# Reading a minibinder's interface with exosporium protein C

A phenylalanine in a loop, a few residues from a pair of arginines, marks this site on exosporium protein C from Bacillaceae.

Target sequence: MSLLNEFNSASPVSNTSGTVSIPLFVTRRVISSLNGPRTMTLDSTSNKVHLEVVVGWVATSGTPIVEFSILRDDPNTGTVIFTTQDRGEAGFDNFKTTSFEHVDLPHATGDVLYYMEARVAGGTATVIGPVTFSGTEILPNP

Starting minibinder, 79 residues: GEMITEEITAKTAKEVVKVANRLVKKARKRDPGRKLLINIYIGDESIIAKEKLTKKVIERLEKILGGKEKEVWIDIWIQ

Here is the predicted structure of the unmutated complex.
Amino acid sequence: MSLLNEFNSASPVSNTSGTVSIPLFVTRRVISSLNGPRTMTLDSTSNKVHLEVVVGWVATSGTPIVEFSILRDDPNTGTVIFTTQDRGEAGFDNFKTTSFEHVDLPHATGDVLYYMEARVAGGTATVIGPVTFSGTEILPNP
Amino acid sequence: GEMITEEITAKTAKEVVKVANRLVKKARKRDPGRKLLINIYIGDESIIAKEKLTKKVIERLEKILGGKEKEVWIDIWIQ
Repeated sequence: MSLLNEFNSASPVSNTSGTVSIPLFVTRRVISSLNGPRTMTLDSTSNKVHLEVVVGWVATSGTPIVEFSILRDDPNTGTVIFTTQDRGEAGFDNFKTTSFEHVDLPHATGDVLYYMEARVAGGTATVIGPVTFSGTEILPNP
Repeated sequence: GEMITEEITAKTAKEVVKVANRLVKKARKRDPGRKLLINIYIGDESIIAKEKLTKKVIERLEKILGGKEKEVWIDIWIQ
């Protein structure tokens, strides 16, 4: 049985729909991160990080496709460890909640940083909340 | 705490630089000693700089603006 060693979460103080306003662009924008006081610290190259994301957003025009990406270590040059897409339609299927999870194996010790980034194509969209980005360090079985 | 952001309408790189520098000062006061990333978004373009806006970055910013008022988003990310 794996052990949970460290848990960190990046969420607004009030984490509901309509509590933030982060317009998305055709280039990736950072919308959340596990860094600074929320940095995961790995004790072994075998440790994994279970990452969980929930993002509320609204399609504001057209039929936007929002691409969500998790990057490790640097928000621009870091490793893209997970990417997914979701679509909305303004005026019809416009309020969206996108959620996903991923288990990362960095093969490293020390501090590991994670960035949740999003971009949009085919329309416009705004992240309005909730925004939950959490990581749980998983120790390997003995 | 990790991101400080501001939307402005700007015509010149000078206007954008002034706001970016103010936000950098605010970030450094809030979280001294941490590295900063400056992300600027204008229409379909983005500019990324570390710690400060260099001369080359400012020249690109001026070209993107083209002397016209555009909405500019400035994100200071505290790493």

Every structure and every effect on binding described here was computed, not measured.

In the starting model, the binder's Tyr41 and Trp73 lay against that phenylalanine, target Phe25. Binder Asp75 paired with target Arg29, while binder Trp77 covered the target strand at Val30, Ser32 and Ser33.

## Trial 1: D44A

Placed in the starting design, D44A seemed inconsequential for predicted binding. Asp44, in a binder loop, had rested against target Val26, whereas alanine only grazed Val26 and Thr27. That contact probably contributed little, and the mutation was not kept.

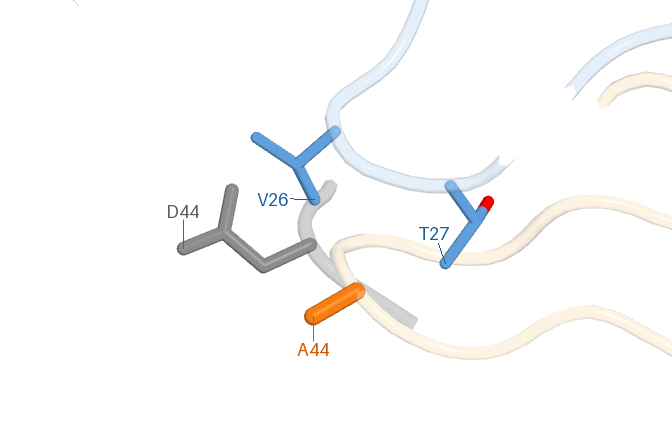
D44A beside target Val26 and Thr27, with the old side chain gray, the new one orange and target residues blue. Throughout, dashed lines are the polar contacts of just the one model drawn; a bond that most other predictions lack is treated as absent in the text.

## Trial 2: W73L

In predicted binding, the W73L variant was severely impaired. Trp73, on the binder's fourth strand, had covered target Pro23 and Phe25, and with leucine the binder could not be placed reliably. Proline and phenylalanine both pack well against aromatic faces, which leucine lacks.

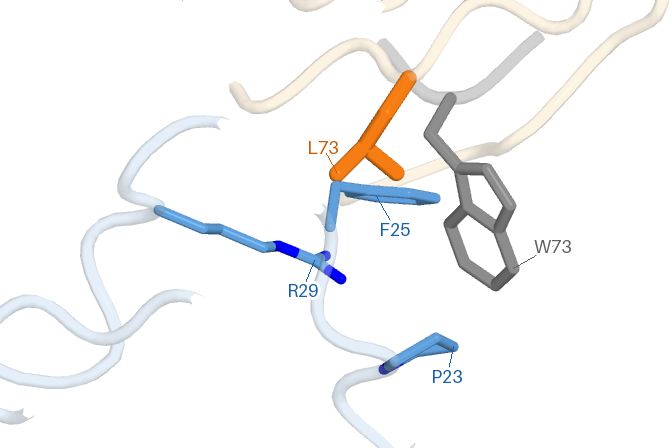
W73L near target Pro23, Phe25 and Arg29.

## Trial 3: D75W

The D75W variant was predicted to associate far less readily than the best design so far. Asp75, also on the fourth strand, had formed a salt bridge with target Arg29, and no credible complex emerged with tryptophan. Lost charge, added bulk or both could have been responsible.

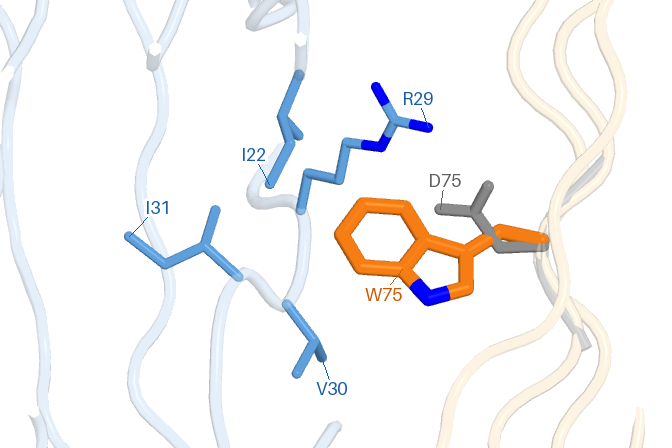
D75W laid onto the earlier pose, near target Ile22, Arg29, Val30 and Ile31.

## Trial 4: R34G

R34G left the binder's predicted potency about the same. Arg34, in a binder loop, had only brushed target Asn35, Gly36 and Pro37, and glycine made no lasting contact. Elsewhere, gains and losses apparently balanced: for example, binder Leu37 reached target Tyr115, while binder Ile78 lost its backbone hydrogen bond to target Asn35. The mutation was set aside.

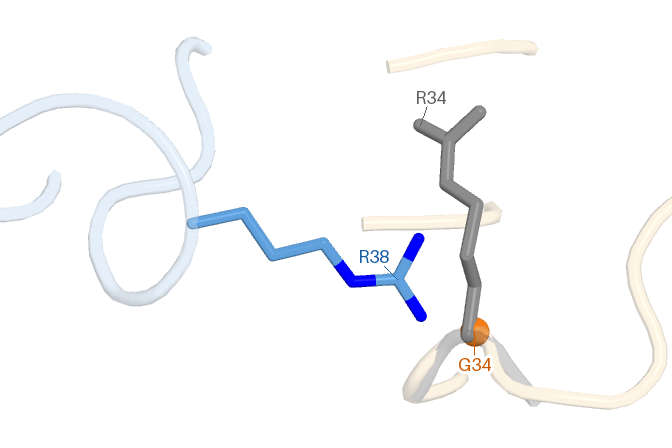
R34G near target Arg38, with the old binder laid onto the new pose.

## Trial 5: E2I+Y41P+D75N

With E2I+Y41P+D75N in place, the modelled binder fell far short of the best design so far and had no dependable pose. The mutations removed the charges pairing binder Glu2 with target Arg38 and binder Asp75 with target Arg29. They also replaced the second-strand tyrosine that had touched target Phe25 and Arg29 with proline, which tends to disrupt strands. No single change could be blamed.

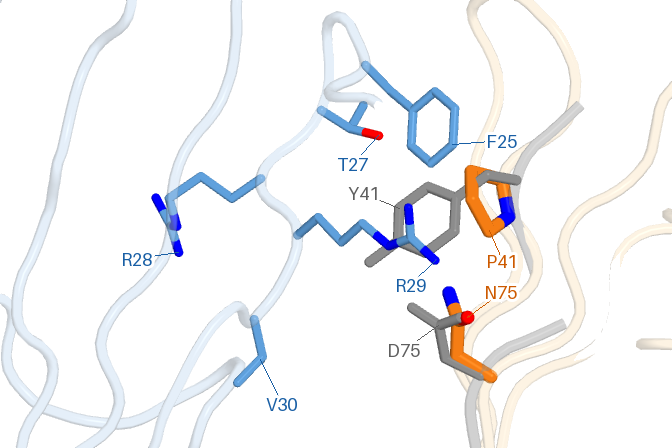
Y41P+D75N laid onto the earlier pose, near target Phe25, Arg28 and Arg29.

## Trial 6: D75K

For D75K, predicted binding was sharply down, with no trustworthy placement. Lysine put a positive charge where aspartate had paired with target Arg29. Together with D75W, this suggested that the position needed its negative charge.

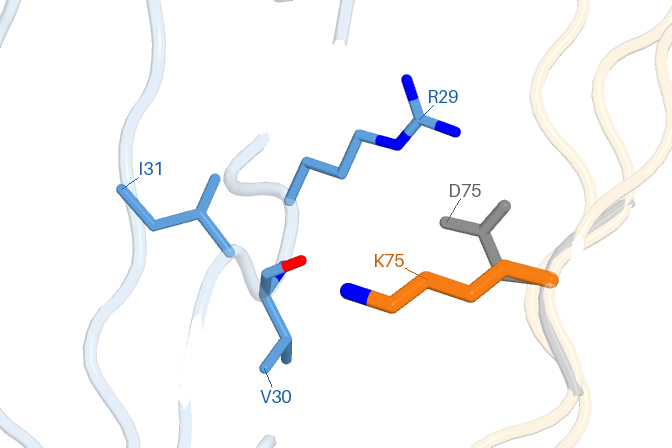
D75K laid onto the earlier pose, beside target Arg29, Val30 and Ile31.

## Trial 7: I48Q+W73I+Q79W

I48Q+W73I+Q79W seemed highly unfavorable to predicted binding and left the pose uncertain. Binder Ile48 had leaned on target Asn76, and the terminal Gln79 had skimmed several target residues, including Asn35 and Tyr115. Losing the Trp73 ring over target Pro23 and Phe25 was a plausible cause, given W73L, but the trial did not isolate it.

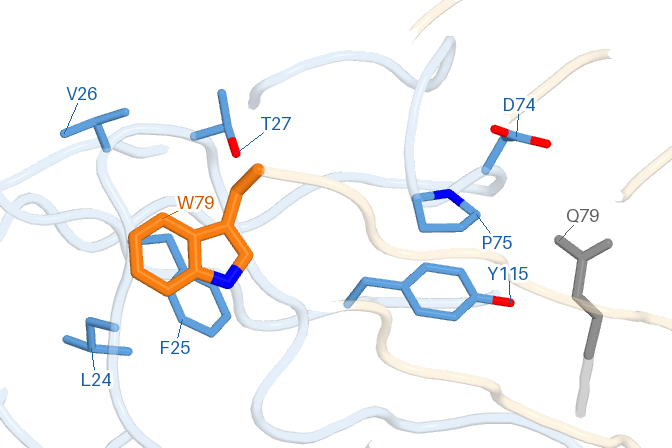
Q79W laid onto the earlier pose, with target residues including Phe25, Asp74, Pro75 and Tyr115.

## Trial 8: R34K

The R34K variant's computed binding was impaired. Lysine kept the charge but lost arginine's glancing contacts with the target loop from Asn35 to Pro37. Glycine had lost them without penalty, so the contacts did not explain this result.

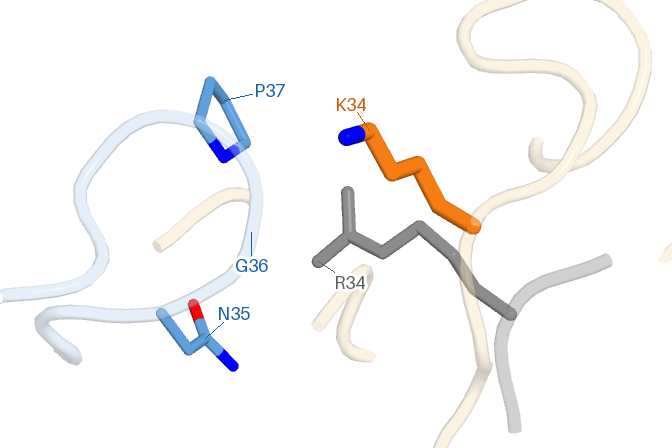
R34K beside target Asn35, Gly36 and Pro37.

## Trial 9: Y41Q

The Y41Q variant was expected to associate much less readily, and it could not be positioned with confidence. Binder Tyr41 had pressed against target Phe25 and Arg29 while hydrogen-bonding to the backbone of target Arg28. Glutamine can form hydrogen bonds, but presumably could not replace the ring.

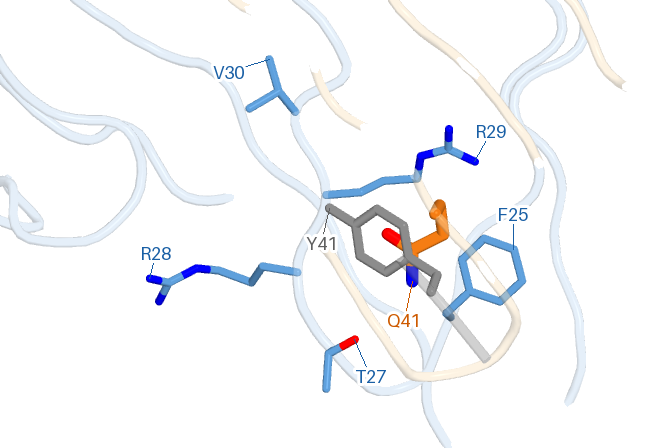
Y41Q among target Phe25, Thr27, Arg28, Arg29 and Val30.

## Trial 10: E2A+Y41L+Q79H

E2A+Y41L+Q79H rendered the binder far less potent in the prediction, with no reliable complex. Alanine removed the charge facing target Arg38, leucine removed the ring and hydroxyl beside target Phe25, and histidine altered a lightly engaged terminus. The tyrosine's loss was a likely contributor, though the effects were inseparable. The starting design remained the best design so far.

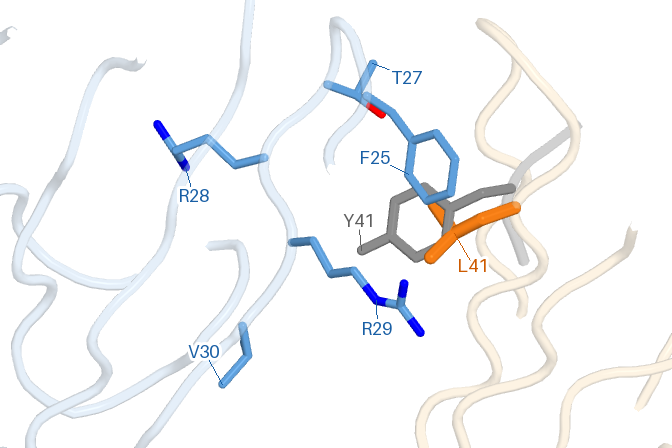
Y41L near target Phe25, Arg28 and Arg29.

## Trial 11: I48H

With I48H in place, the binder was predicted to outbind the best design so far by a wide margin. On the third strand, isoleucine had touched target Asn76, whereas histidine settled against target Pro75 as the binder shifted. A small polar ring may suit this largely polar loop better.

Binder Leu37 gained contact with target Tyr115, and binder Gln79 with target Asn35. Binder Tyr41 moved its hydrogen bond along the target backbone from Arg28 to Val30, while packing against target Val26 and Thr27 was lost. The gain may have reflected this whole rearrangement. I48H was carried forward.

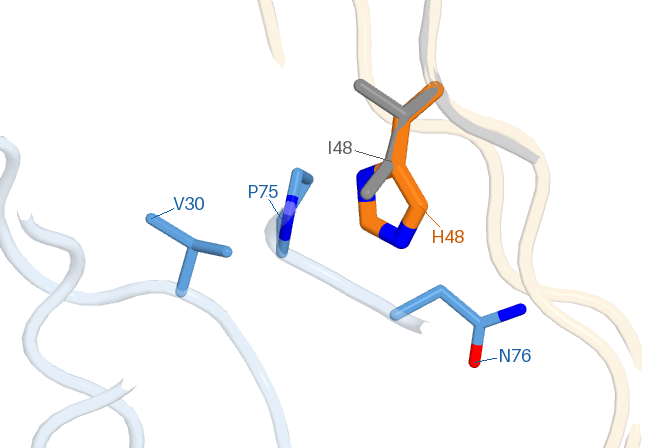
I48H with target Val30, Pro75 and Asn76, the old binder laid onto the new pose.

## Trial 12: T5D+S46N+K50E

For T5D+S46N+K50E, predicted binding was down from the I48H design. On the binder's first strand, Asp5 turned a hydrogen bond with target Arg29 into a salt bridge, and on the third, Asn46 met target Thr27. However, binder Glu50 sat near the like-charged target Asp74, and the pose shifted, taking binder His48 off target Pro75. Repulsion may have outweighed the new contacts, although it was not tested alone.

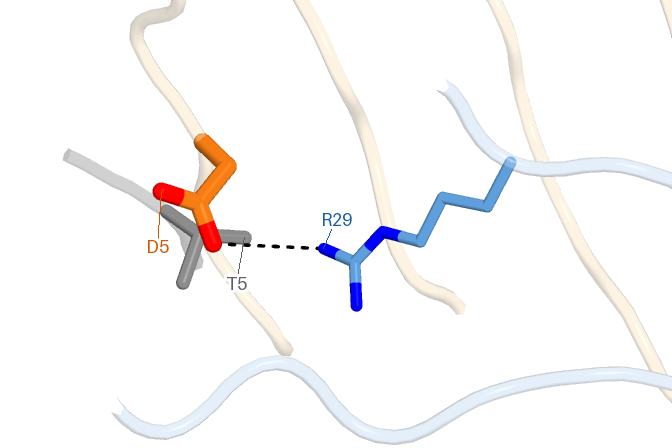
T5D beside target Arg29.

## Trial 13: W73Y

W73Y, added to the I48H design, seemed unfavorable to modelled binding. Tyrosine still lay against target Phe25, but the binder shifted, gaining some contacts while its His48 left target Pro75 and its Gln79 left target Asn35. The penalty was milder than leucine's in the starting design, suggesting that a smaller aromatic ring was a partial substitute.

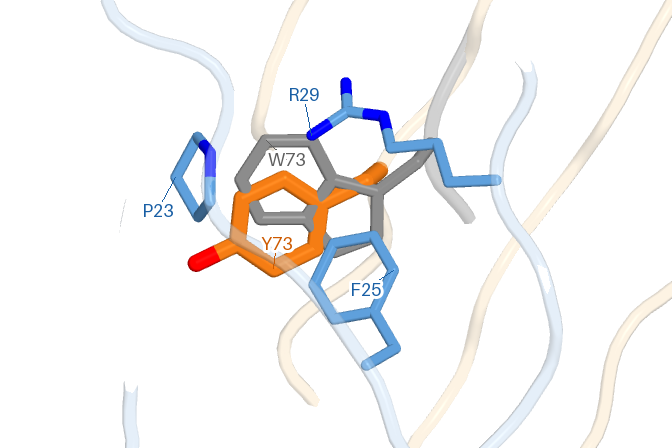
W73Y near target Pro23, Phe25 and Arg29.

## Trial 14: I78Y

In computed binding, the I78Y variant was improved. Ile78, on the binder's fourth strand, had no persistent contact in the I48H design, whereas Tyr78 made a backbone hydrogen bond to target Asn35. As the pose shifted, binder Tyr41 returned to target Arg28 and binder Asp44 to target Val26, although binder His48 left target Pro75. A backbone bond requires no particular side chain, so tyrosine may have acted by reseating the binder. I78Y was kept alongside I48H.

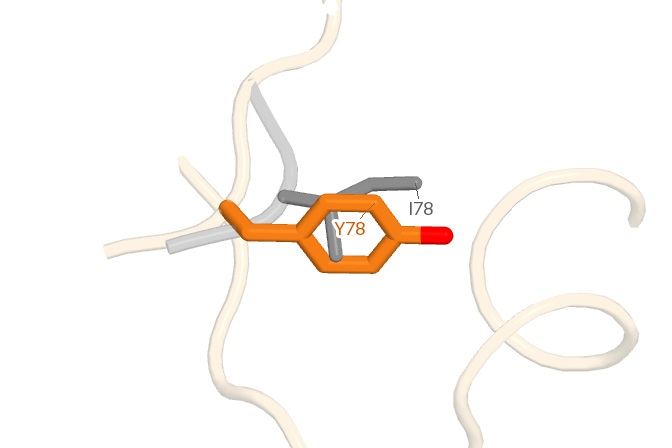
I78Y with the old binder laid onto the new pose and no target residue close enough to draw.

## Trial 15: G1D+L37F+K63E

The G1D+L37F+K63E variant was predicted to associate more readily than the best design so far. Binder Asp1 hydrogen-bonded to target Asn35, where glycine had held no contact. On the second strand, Phe37 covered target Asp74 as well as the Pro75 that leucine had reached. Position 63, in the binder's second helix, stayed out of the interface.

Binder Ser46 and His48 also gained hydrogen bonds to target Thr27 and Asn76, respectively. Credit could not be divided among the three mutations, and all were carried forward.

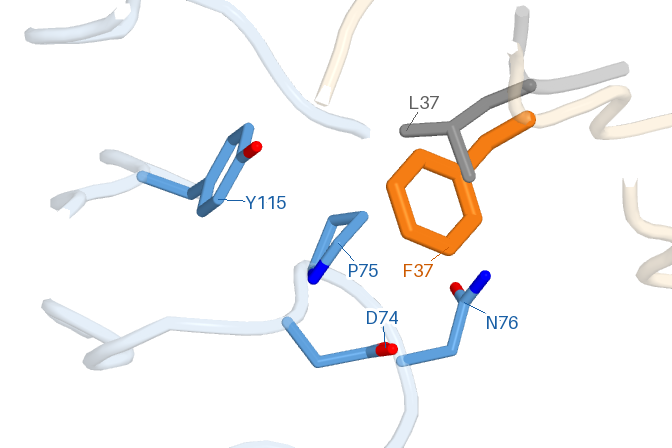
L37F beside target Asp74, Pro75, Asn76 and Tyr115.

## Trial 16: Y41D

Y41D greatly reduced the binder's predicted potency and left no convincing pose. Tyrosine had nestled against target Phe25, Arg28 and Arg29 and bonded to the Arg28 backbone. Despite those nearby positive charges, aspartate was no substitute, probably because it lacked the ring and the reach.

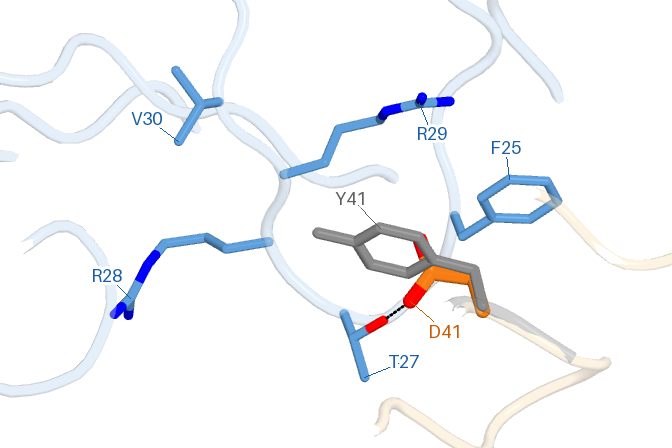
Y41D among target Phe25, Thr27, Arg28, Arg29 and Val30.

## The final design: G1D+L37F+I48H+K63E+I78Y

The best design overall came from trial 15. Its predicted binding was far better than the starting design's, and its interface was modelled with confidence.

Final sequence: DEMITEEITAKTAKEVVKVANRLVKKARKRDPGRKLFINIYIGDESIHAKEKLTKKVIERLEEILGGKEKEVWIDIWYQ

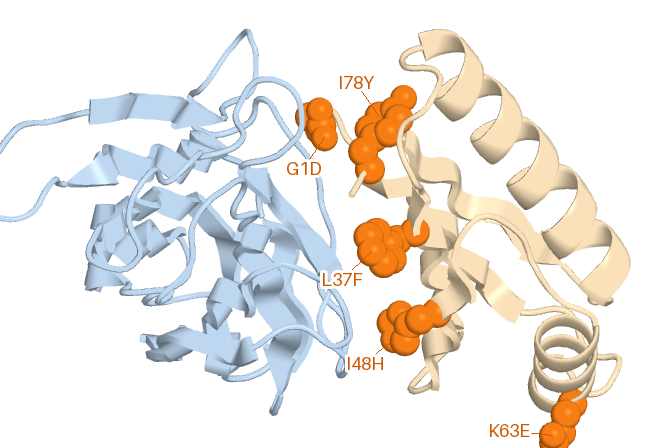
The final complex, with the target pale blue, the binder pale orange and side chains that differ from the start as orange spheres.

## What this target wants from a binder

The predictions favored three binder anchors: tyrosine at 41 against target Phe25, Arg28 and Arg29, tryptophan at 73 over target Pro23 and Phe25, and aspartate at 75 paired with target Arg29. Binder Trp77 covered the target strand from Val30 to Ser33 but was never varied.

Around those anchors, the predictions favored histidine at 48 beside target Pro75 and Asn76, and tyrosine at 78 near target Asn35. Binder Asp1 and Phe37 were supported only as a group with Glu63. Loop positions 34 and 44 tolerated glycine and alanine, respectively, although lysine at 34 fared worse.

The predictions argued against nonaromatic residues at 41 or 73, against giving up the negative charge at 75 and, more tentatively, against an acidic side chain at 50 facing target Asp74.